Target: Probable Brix domain-containing ribosomal biogenesis protein, from Methanococcales.

Target sequence: MNNMIITTSRKPSQRTRSFANDLARALNVEYLTRGKTPLREIFEYYDKVIIIEEFKGNPGKLKIYDVLRNRILSMFISIKLQKEVCGERVTNDNGLAVKYTENTKEYCNLFLDYGFEFVEDSDFVMSFEKVKYRNPPTDKNKMVLFSIQFYKNDRKVGPLIRVKSIKTFDKIDVK

Starting minibinder sequence: NILIPIVKIIIEIIASIIHPIFFRRQRRRRRRSSSSSSSDDDDADAIDAIILKILAFLYRQLQRLLRRLEQ

Folding the sequences together gives this model.
Amino acid sequence: MNNMIITTSRKPSQRTRSFANDLARALNVEYLTRGKTPLREIFEYYDKVIIIEEFKGNPGKLKIYDVLRNRILSMFISIKLQKEVCGERVTNDNGLAVKYTENTKEYCNLFLDYGFEFVEDSDFVMSFEKVKYRNPPTDKNKMVLFSIQFYKNDRKVGPLIRVKSIKTFDKIDVK
Amino acid sequence: NILIPIVKIIIEIIASIIHPIFFRRQRRRRRRSSSSSSSDDDDADAIDAIILKILAFLYRQLQRLLRRLEQ
């Protein structure tokens, strides 16, 4: 990924920091400890900024800021850490390949539109997957729209991202 | 247009230079919270801030040029 960085909201919980690091390892993108750094300063130097925000102390929102086009892809999420998926931390030192189905192709295309880049062949794969339900949840707020699972050599390594909903915004408004 | 790939390469090179300078500056800022920062750290931050502003200016001008060439 060219000119992309991952950071968090301020004062992130340990779980949020762990997820940010897991995602940075999988994407081969640098994680910036947020500290007191204002978003305006980050946007001055980076074209794509992934920000992980919290809901009730857990990673709850994943935002992709497309700075050049002044727009945001915002996703309500829940996650599993790499240690929760495969018991260890796993780093992608190579390019990132992609998988999707006909049912998830539109979400992969949305990530491509927001600046994600994939290689044709790699041992590390970002997979856009639909969740199968035996009994669909009655509360639609608990429905998962799609998930993102990371694989290395066809083995699930995580992190896992369950996307509950997507919103786009045509303006970046930072103080 | 032959200029489009050339401008893209230059933009990528500039971004690759910005990244490490930005991060070394952020590391110094974290150290200052310990109240043991030296005047050498303050001088290095000032130099890095100037370098980053120049590079960011060039980066944004080249992005504007690329956008015009792609129209």
């Amino acid at each position: 990924m060219n000119n992309m960085i991952i950071t968090t909201s301020r004062k992130p919980s340990q779980r949020t920091r762990s997820f940010a690091n897991d995602l940075a390892r999988a994407l081969n993108v640098e994680y910036l400890t947020r500290g007191k750094t204002p978003l305006r300063e980050i946007f001055e130097y980076y074209d794509k900024v992934i920000i992980i925000e919290e809901f009730k102390g857990n990673p709850g929102k994943l935002k992709i800021y497309d700075v050049l086009r002044n727009r945001i892809l915002s996703m309500f999420i829940s996650i599993k850490l790499q240690k929760e998926v495969c018991g260890e931390r796993v780093t992608n030192d190579n390019g990132l390949a992609v998988k999707y189905t006909e049912n998830t192709k539109e979400y992969c295309n949305l990530f491509l539109d927001y600046g994600f880049e994939f290689v044709e062949d790699s041992d590390f794969v970002m997979s856009f997957e639909k969740v199968k339900y035996r009994n669909p949840p009655t509360d639609k707020n608990k429905m998962v729209l799609f998930s993102i699972q990371f694989y290395k050599n066809d083995r699930k390594v995580g992190p896992l991202i369950r996307v509950k909903s997507i919103k786009t915004f045509d303006k970046i408004d930072v103080k | 247009n032959i200029l489009i790939p050339i401008v893209k390469i230059i933009i990528e090179i500039i971004a690759s230079i910005i990244h490490p300078i930005f991060f070394r500056r952020q590391r110094r800022r974290r150290r200052r919270s310990s109240s043991s920062s030296s005047s050498d750290d303050d001088d290095a931050d000032a130099i890095d801030a100037i370098i980053l502003k120049i590079l960011a200016f060039l980066y944004r001008q080249l992005q504007r040029l690329l956008r015009r060439l792609e129209q």

All structures and binding outcomes here are computed predictions, and none comes from an experiment.

## Design 1: S16K/Q26M

Both positions lie in the binder's first helix. S16 has no stable contact with the target, while Q26 rests against target L32 and hydrogen-bonds to target T37. Predicted binding is stronger than for the starting design. M26 gives up the hydrogen bond but stays against L32, and K16 finds no lasting partner. Methionine plausibly suits the nonpolar leucine better, though the effects of the two substitutions cannot be separated. Both are carried forward in the running best.

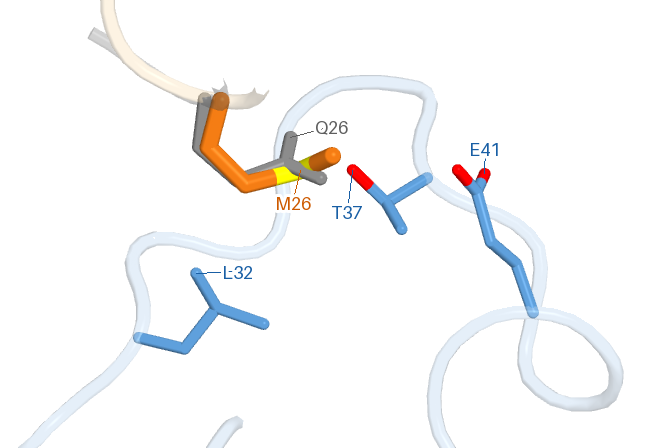
Q26M beside target L32, T37 and E41, with the old side chain in gray, the new one in orange and target residues in blue. In every panel, a dashed line is a polar contact in that particular model; the text counts only contacts that most of the models share.

## Design 2: E12D

Binder E12, in the first helix, only grazes target N2. With the shorter aspartate, predicted affinity is essentially unchanged. D12 forms a hydrogen bond to N2, apparently without net benefit, so the running best keeps E12.

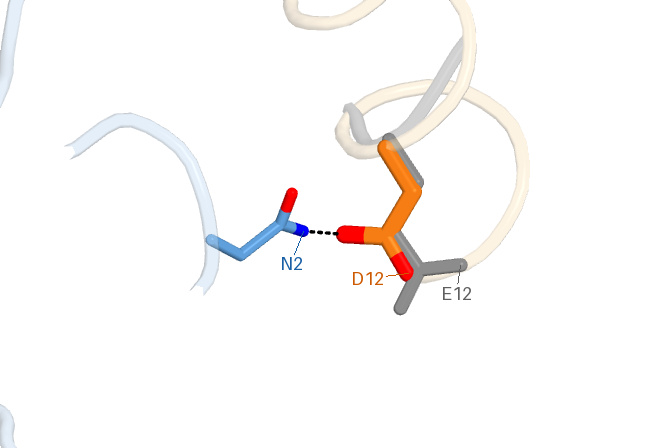
E12D beside target N2.

## Design 3: F22Y

Binder F22, in the first helix, sits among target L32, Y45 and Y46. Adding a hydroxyl is disfavored by the calculation. Y22 keeps those neighbors and also touches and hydrogen-bonds to target E41, but binder H19 loses its packing and hydrogen bond with target E30. That loss may outweigh the new bond, and F22 stays.

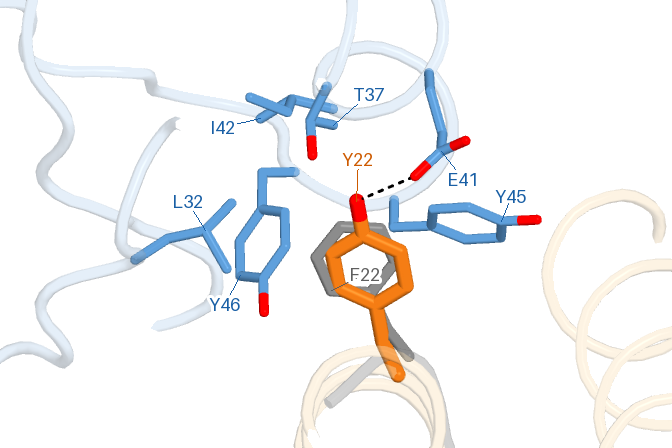
F22Y with target L32, T37, E41, I42, Y45 and Y46.

## Design 4: H19R

In the running best, H19 of the first helix lies against target E30 and Y46 and hydrogen-bonds to both. Predicted affinity falls with arginine. R19 merely brushes target N2, N3, M4, E30 and Y46. Although arginine could in principle pair with E30, its long, flexible chain seems unable to reproduce the fit of the compact ring.

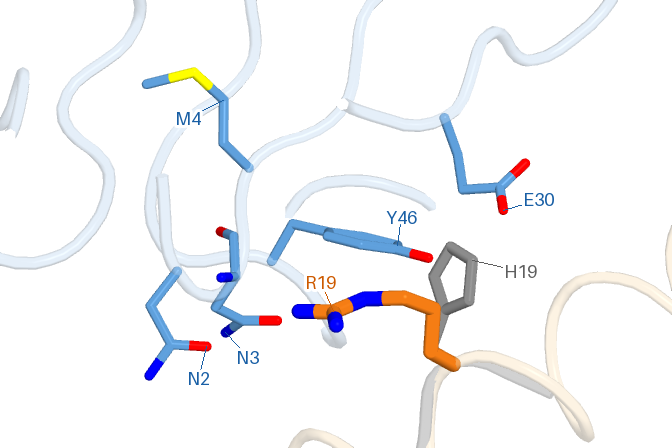
H19R with target N2, N3, M4, E30 and Y46.

## Design 5: L52F

L52, in the binder's second helix, contacts target Y45. Predicted binding is much weaker with phenylalanine. The binder can no longer be placed reliably on the target, so there are no new contacts to interpret. The larger, rigid ring may not fit beside Y45, which binder I18, F22 and A56 also touch in the starting design.

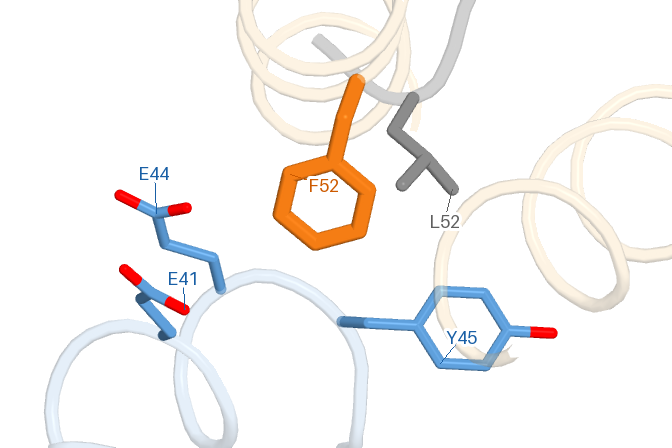
L52F with target E41, E44 and Y45.

## Design 6: H19V

Valine replaces binder H19, the hydrogen-bonding partner of target E30 and Y46. The predicted effect is strongly negative, and no trustworthy bound arrangement emerges. A valine side chain can make neither hydrogen bond and is also a relatively poor helix former. Together with H19R, this suggests that the site depends on both the shape and the polar atoms of histidine.

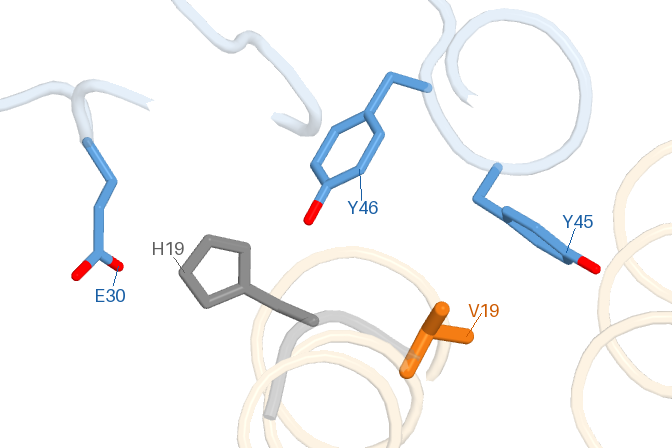
H19V, laid onto the earlier design's pose, with target E30, Y45 and Y46.

## Design 7: L52F/R60M

Both substitutions are in the second helix. Binder L52 touches target Y45, while binder R60 forms a salt bridge with target D47, hydrogen-bonds to the backbone of target F43 and leans on target L68. The modelled interface deteriorates severely, leaving the binder's placement uncertain. Methionine cannot make arginine's polar interactions, but L52F alone already causes a large loss, so the cost of R60M is unknown.

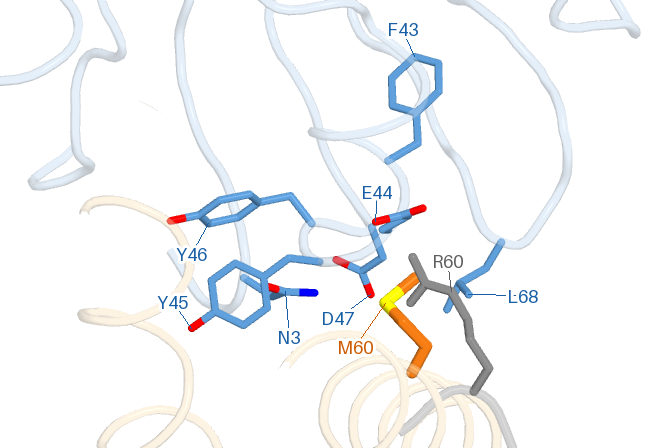
R60M with target N3, F43, E44, Y45, Y46, D47 and L68.

## Design 8: L52V/Q63V

On the second helix, binder L52 meets target Y45 and binder Q63 meets target L68. Predicted affinity falls steeply. Each valine retains its predecessor's partner, but contacts shift elsewhere. Binder R25 gains a hydrogen bond to target Y45, and binder Y59 settles against target N3. Meanwhile, binder H19 loses its hydrogen bond to target E30, and binder M26 and A56 lose their packing with target L32 and Y45, respectively. The short, branched side chains may change how the helices sit, though neither can be blamed individually.

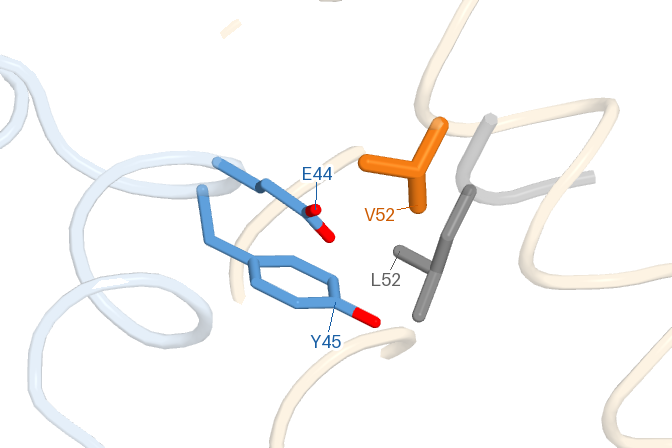
L52V with target E44 and Y45.

## Design 9: R29I

Binder R29, in the first helix, forms a salt bridge with target E41. With isoleucine, predicted binding is weaker. I29 makes no persistent contact with the target, and the missing charge pair is the likely cause.

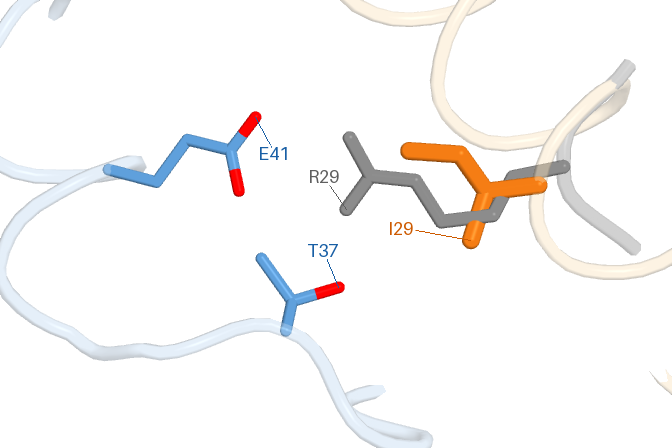
R29I with target T37 and E41.

## Design 10: R29T

Threonine, small and polar, replaces the same binder arginine that pairs with target E41. The predicted effect is negative. Like isoleucine, T29 has no regular partner on the target. Polarity alone seems insufficient, and the position probably needs reach and positive charge. R29 is retained.

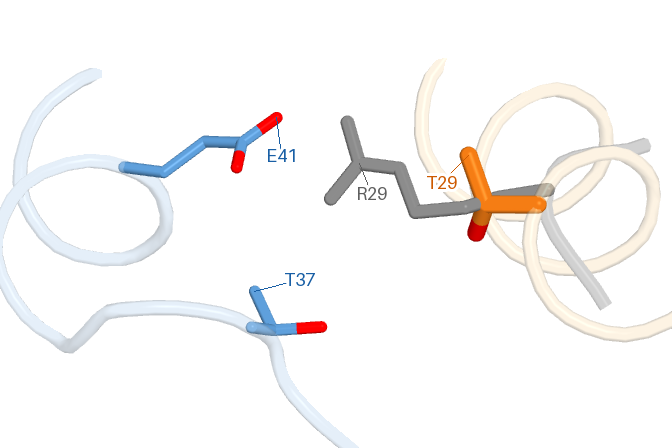
R29T with target T37 and E41.

## Design 11: F23M

Binder F23, in the first helix, presses against target I5, E30 and L32. The modelled interface improves with methionine. M23 keeps E30 and L32 but loses I5, so the contacts alone do not explain the gain. A flexible nonpolar chain may fit this surface more easily than a rigid ring. F23M joins S16K/Q26M in the running best.

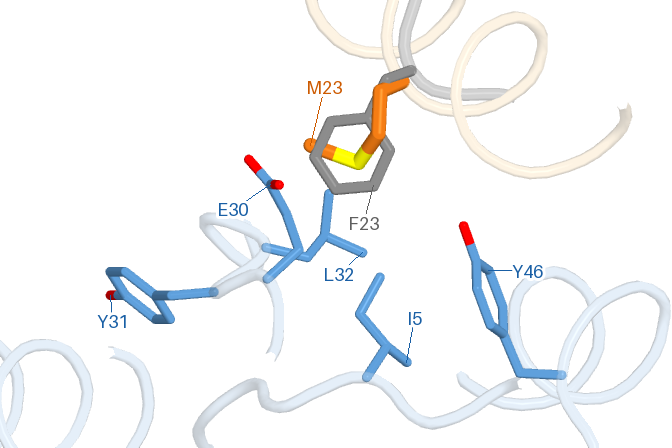
F23M with target I5, E30, Y31, L32 and Y46.

## Design 12: A15V/R25M

In the first helix of the running best, A15 lies against target N3, and R25 has only a glancing contact with target E41. The pair of substitutions is heavily disfavored by the calculation, which yields no dependable complex. Valine may crowd N3, or removing a positive charge near E41 may matter. Neither substitution is tested alone, and neither is kept.

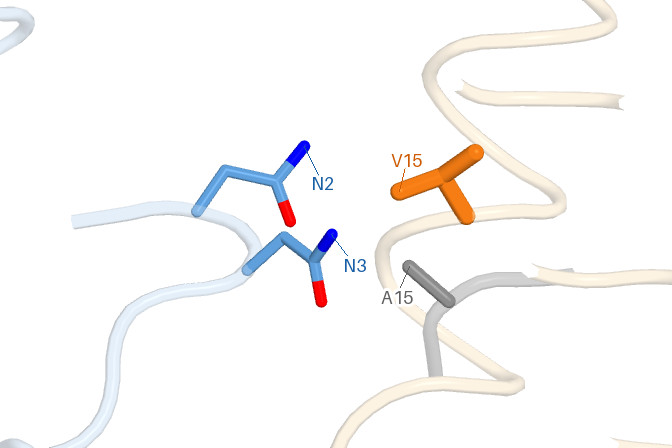
A15V, laid onto the earlier design's pose, with target N2 and N3.

## Design 13: Y59K

Binder Y59, in the second helix, hydrogen-bonds to target N3 and D47 and rests on D47. Predicted affinity rises with lysine. K59 preserves the bond to N3 and forms a salt bridge with D47. Binder R60 also regains its salt bridge with D47 and its hydrogen bond to the target F43 backbone, while binder E12 now packs against target N2. A positive charge probably complements the aspartate better than a neutral tyrosine does. Y59K is carried forward.

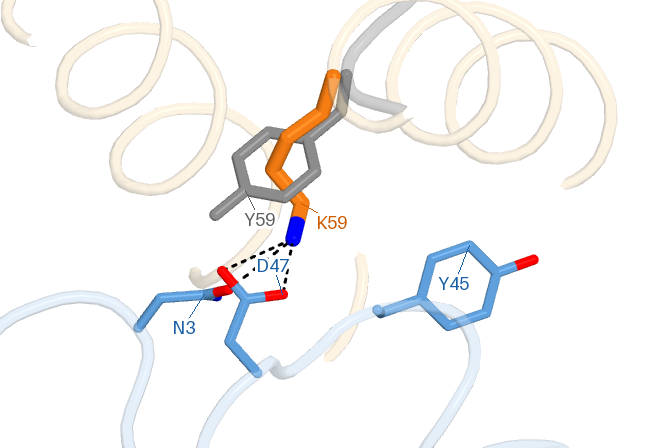
Y59K with target N3, Y45 and D47.

## Design 14: I18K

Binder I18, in the first helix, lies against target Y45. Lysine makes predicted binding far weaker, and no well-defined binding mode remains. The likely reason is that a charged group is costly to bury where a nonpolar side chain covered the tyrosine.

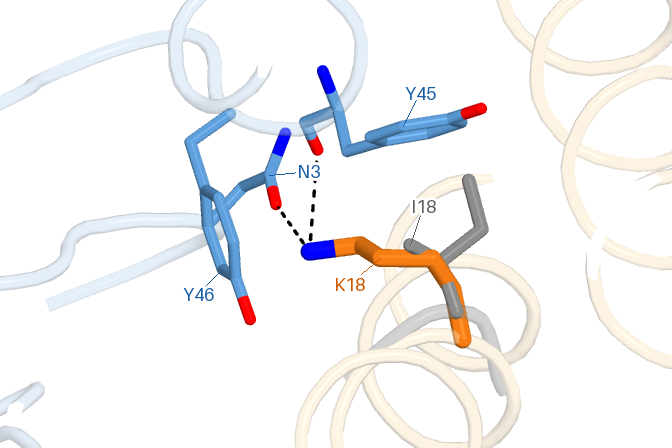
I18K with target N3, Y45 and Y46.

## Design 15: E12Y/Q63D

Binder E12, in the first helix, contacts target N2. Binder Q63, in the second, now hydrogen-bonds to target D47 as well as touching target L68. The modelled interface deteriorates sharply, and the binder's position is too uncertain to assign contacts. D63 would put a negative charge near D47, and Y12 exchanges an acid for a bulky ring. Either or both could be responsible.

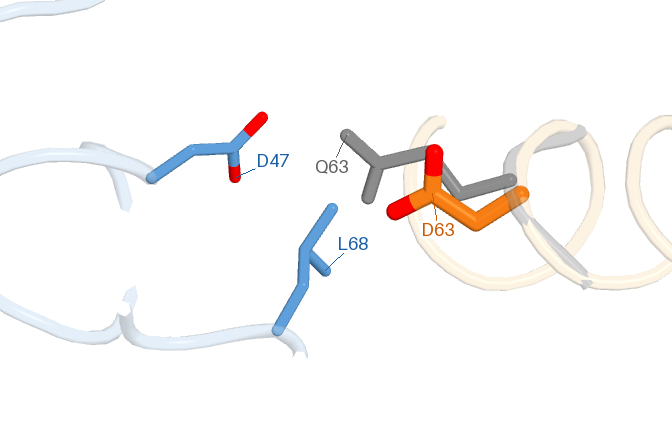
Q63D, laid onto the earlier design's pose, with target D47 and L68.

## Design 16: E12T

This substitution changes only binder E12, which sits against target N2. The predicted effect is large and negative. T12 has no sustained target contact, and on the other helix binder R60 loses its salt bridge with target D47 and its packing against target L68. Since aspartate is tolerated in an earlier background, the negative charge may be what matters, although the local contacts do not explain so large a loss. E12 stays.

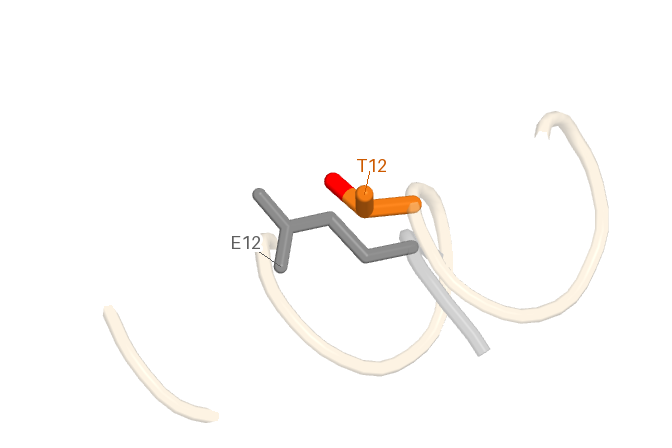
E12T, with the old binder laid onto the new pose and no target residue close enough to be drawn.

## The overall best and what the predictions favor

Design 13, which carries S16K/F23M/Q26M/Y59K, is the overall best. Its predicted binding is far stronger than that of the starting design, and its interface is modelled with confidence.

Final sequence: NILIPIVKIIIEIIAKIIHPIFMRRMRRRRRRSSSSSSSDDDDADAIDAIILKILAFLKRQLQRLLRRLEQ

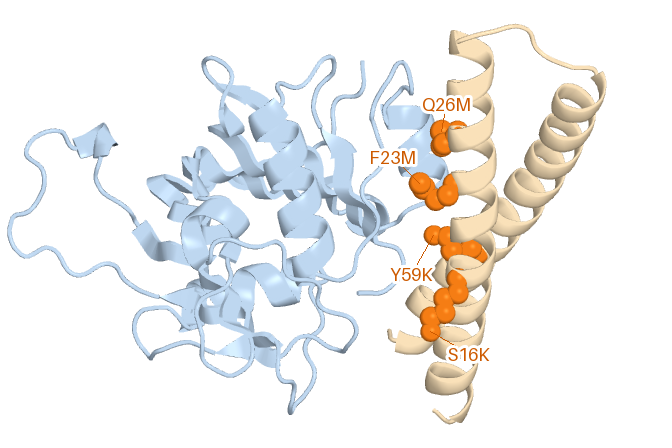
The whole final complex, with the target in pale blue, the binder in pale orange and the side chains that differ from the start as orange spheres.

The predictions favor a closely fitted nonpolar center. Binder I18, F22, L52 and A56 gather around target Y45, while binder F22, M23 and M26 cover target L32. Phenylalanine is preferred to tyrosine at position 22, and methionine to phenylalanine at 23. The support for M26 comes only in combination with K16.

Around this center, the calculations favor positive side chains facing the target's acids. Binder R25 and R29 pair with target E41, binder K59 and R60 with target D47, binder R27 with target E30, and binder K53 with target E44. Of these, R29 and K59 are backed by single substitutions. The predictions also favor histidine at binder position 19, bonding to target E30 and Y46, and an acidic residue at position 12, near target N2.

The binder changes to avoid, on these predictions, are lysine at 18, phenylalanine at 52, arginine or valine at 19, shorter uncharged residues at 29 and threonine at 12. L52V/Q63V, A15V/R25M and E12Y/Q63D are strongly disfavored as pairs, with the contribution of each substitution unresolved.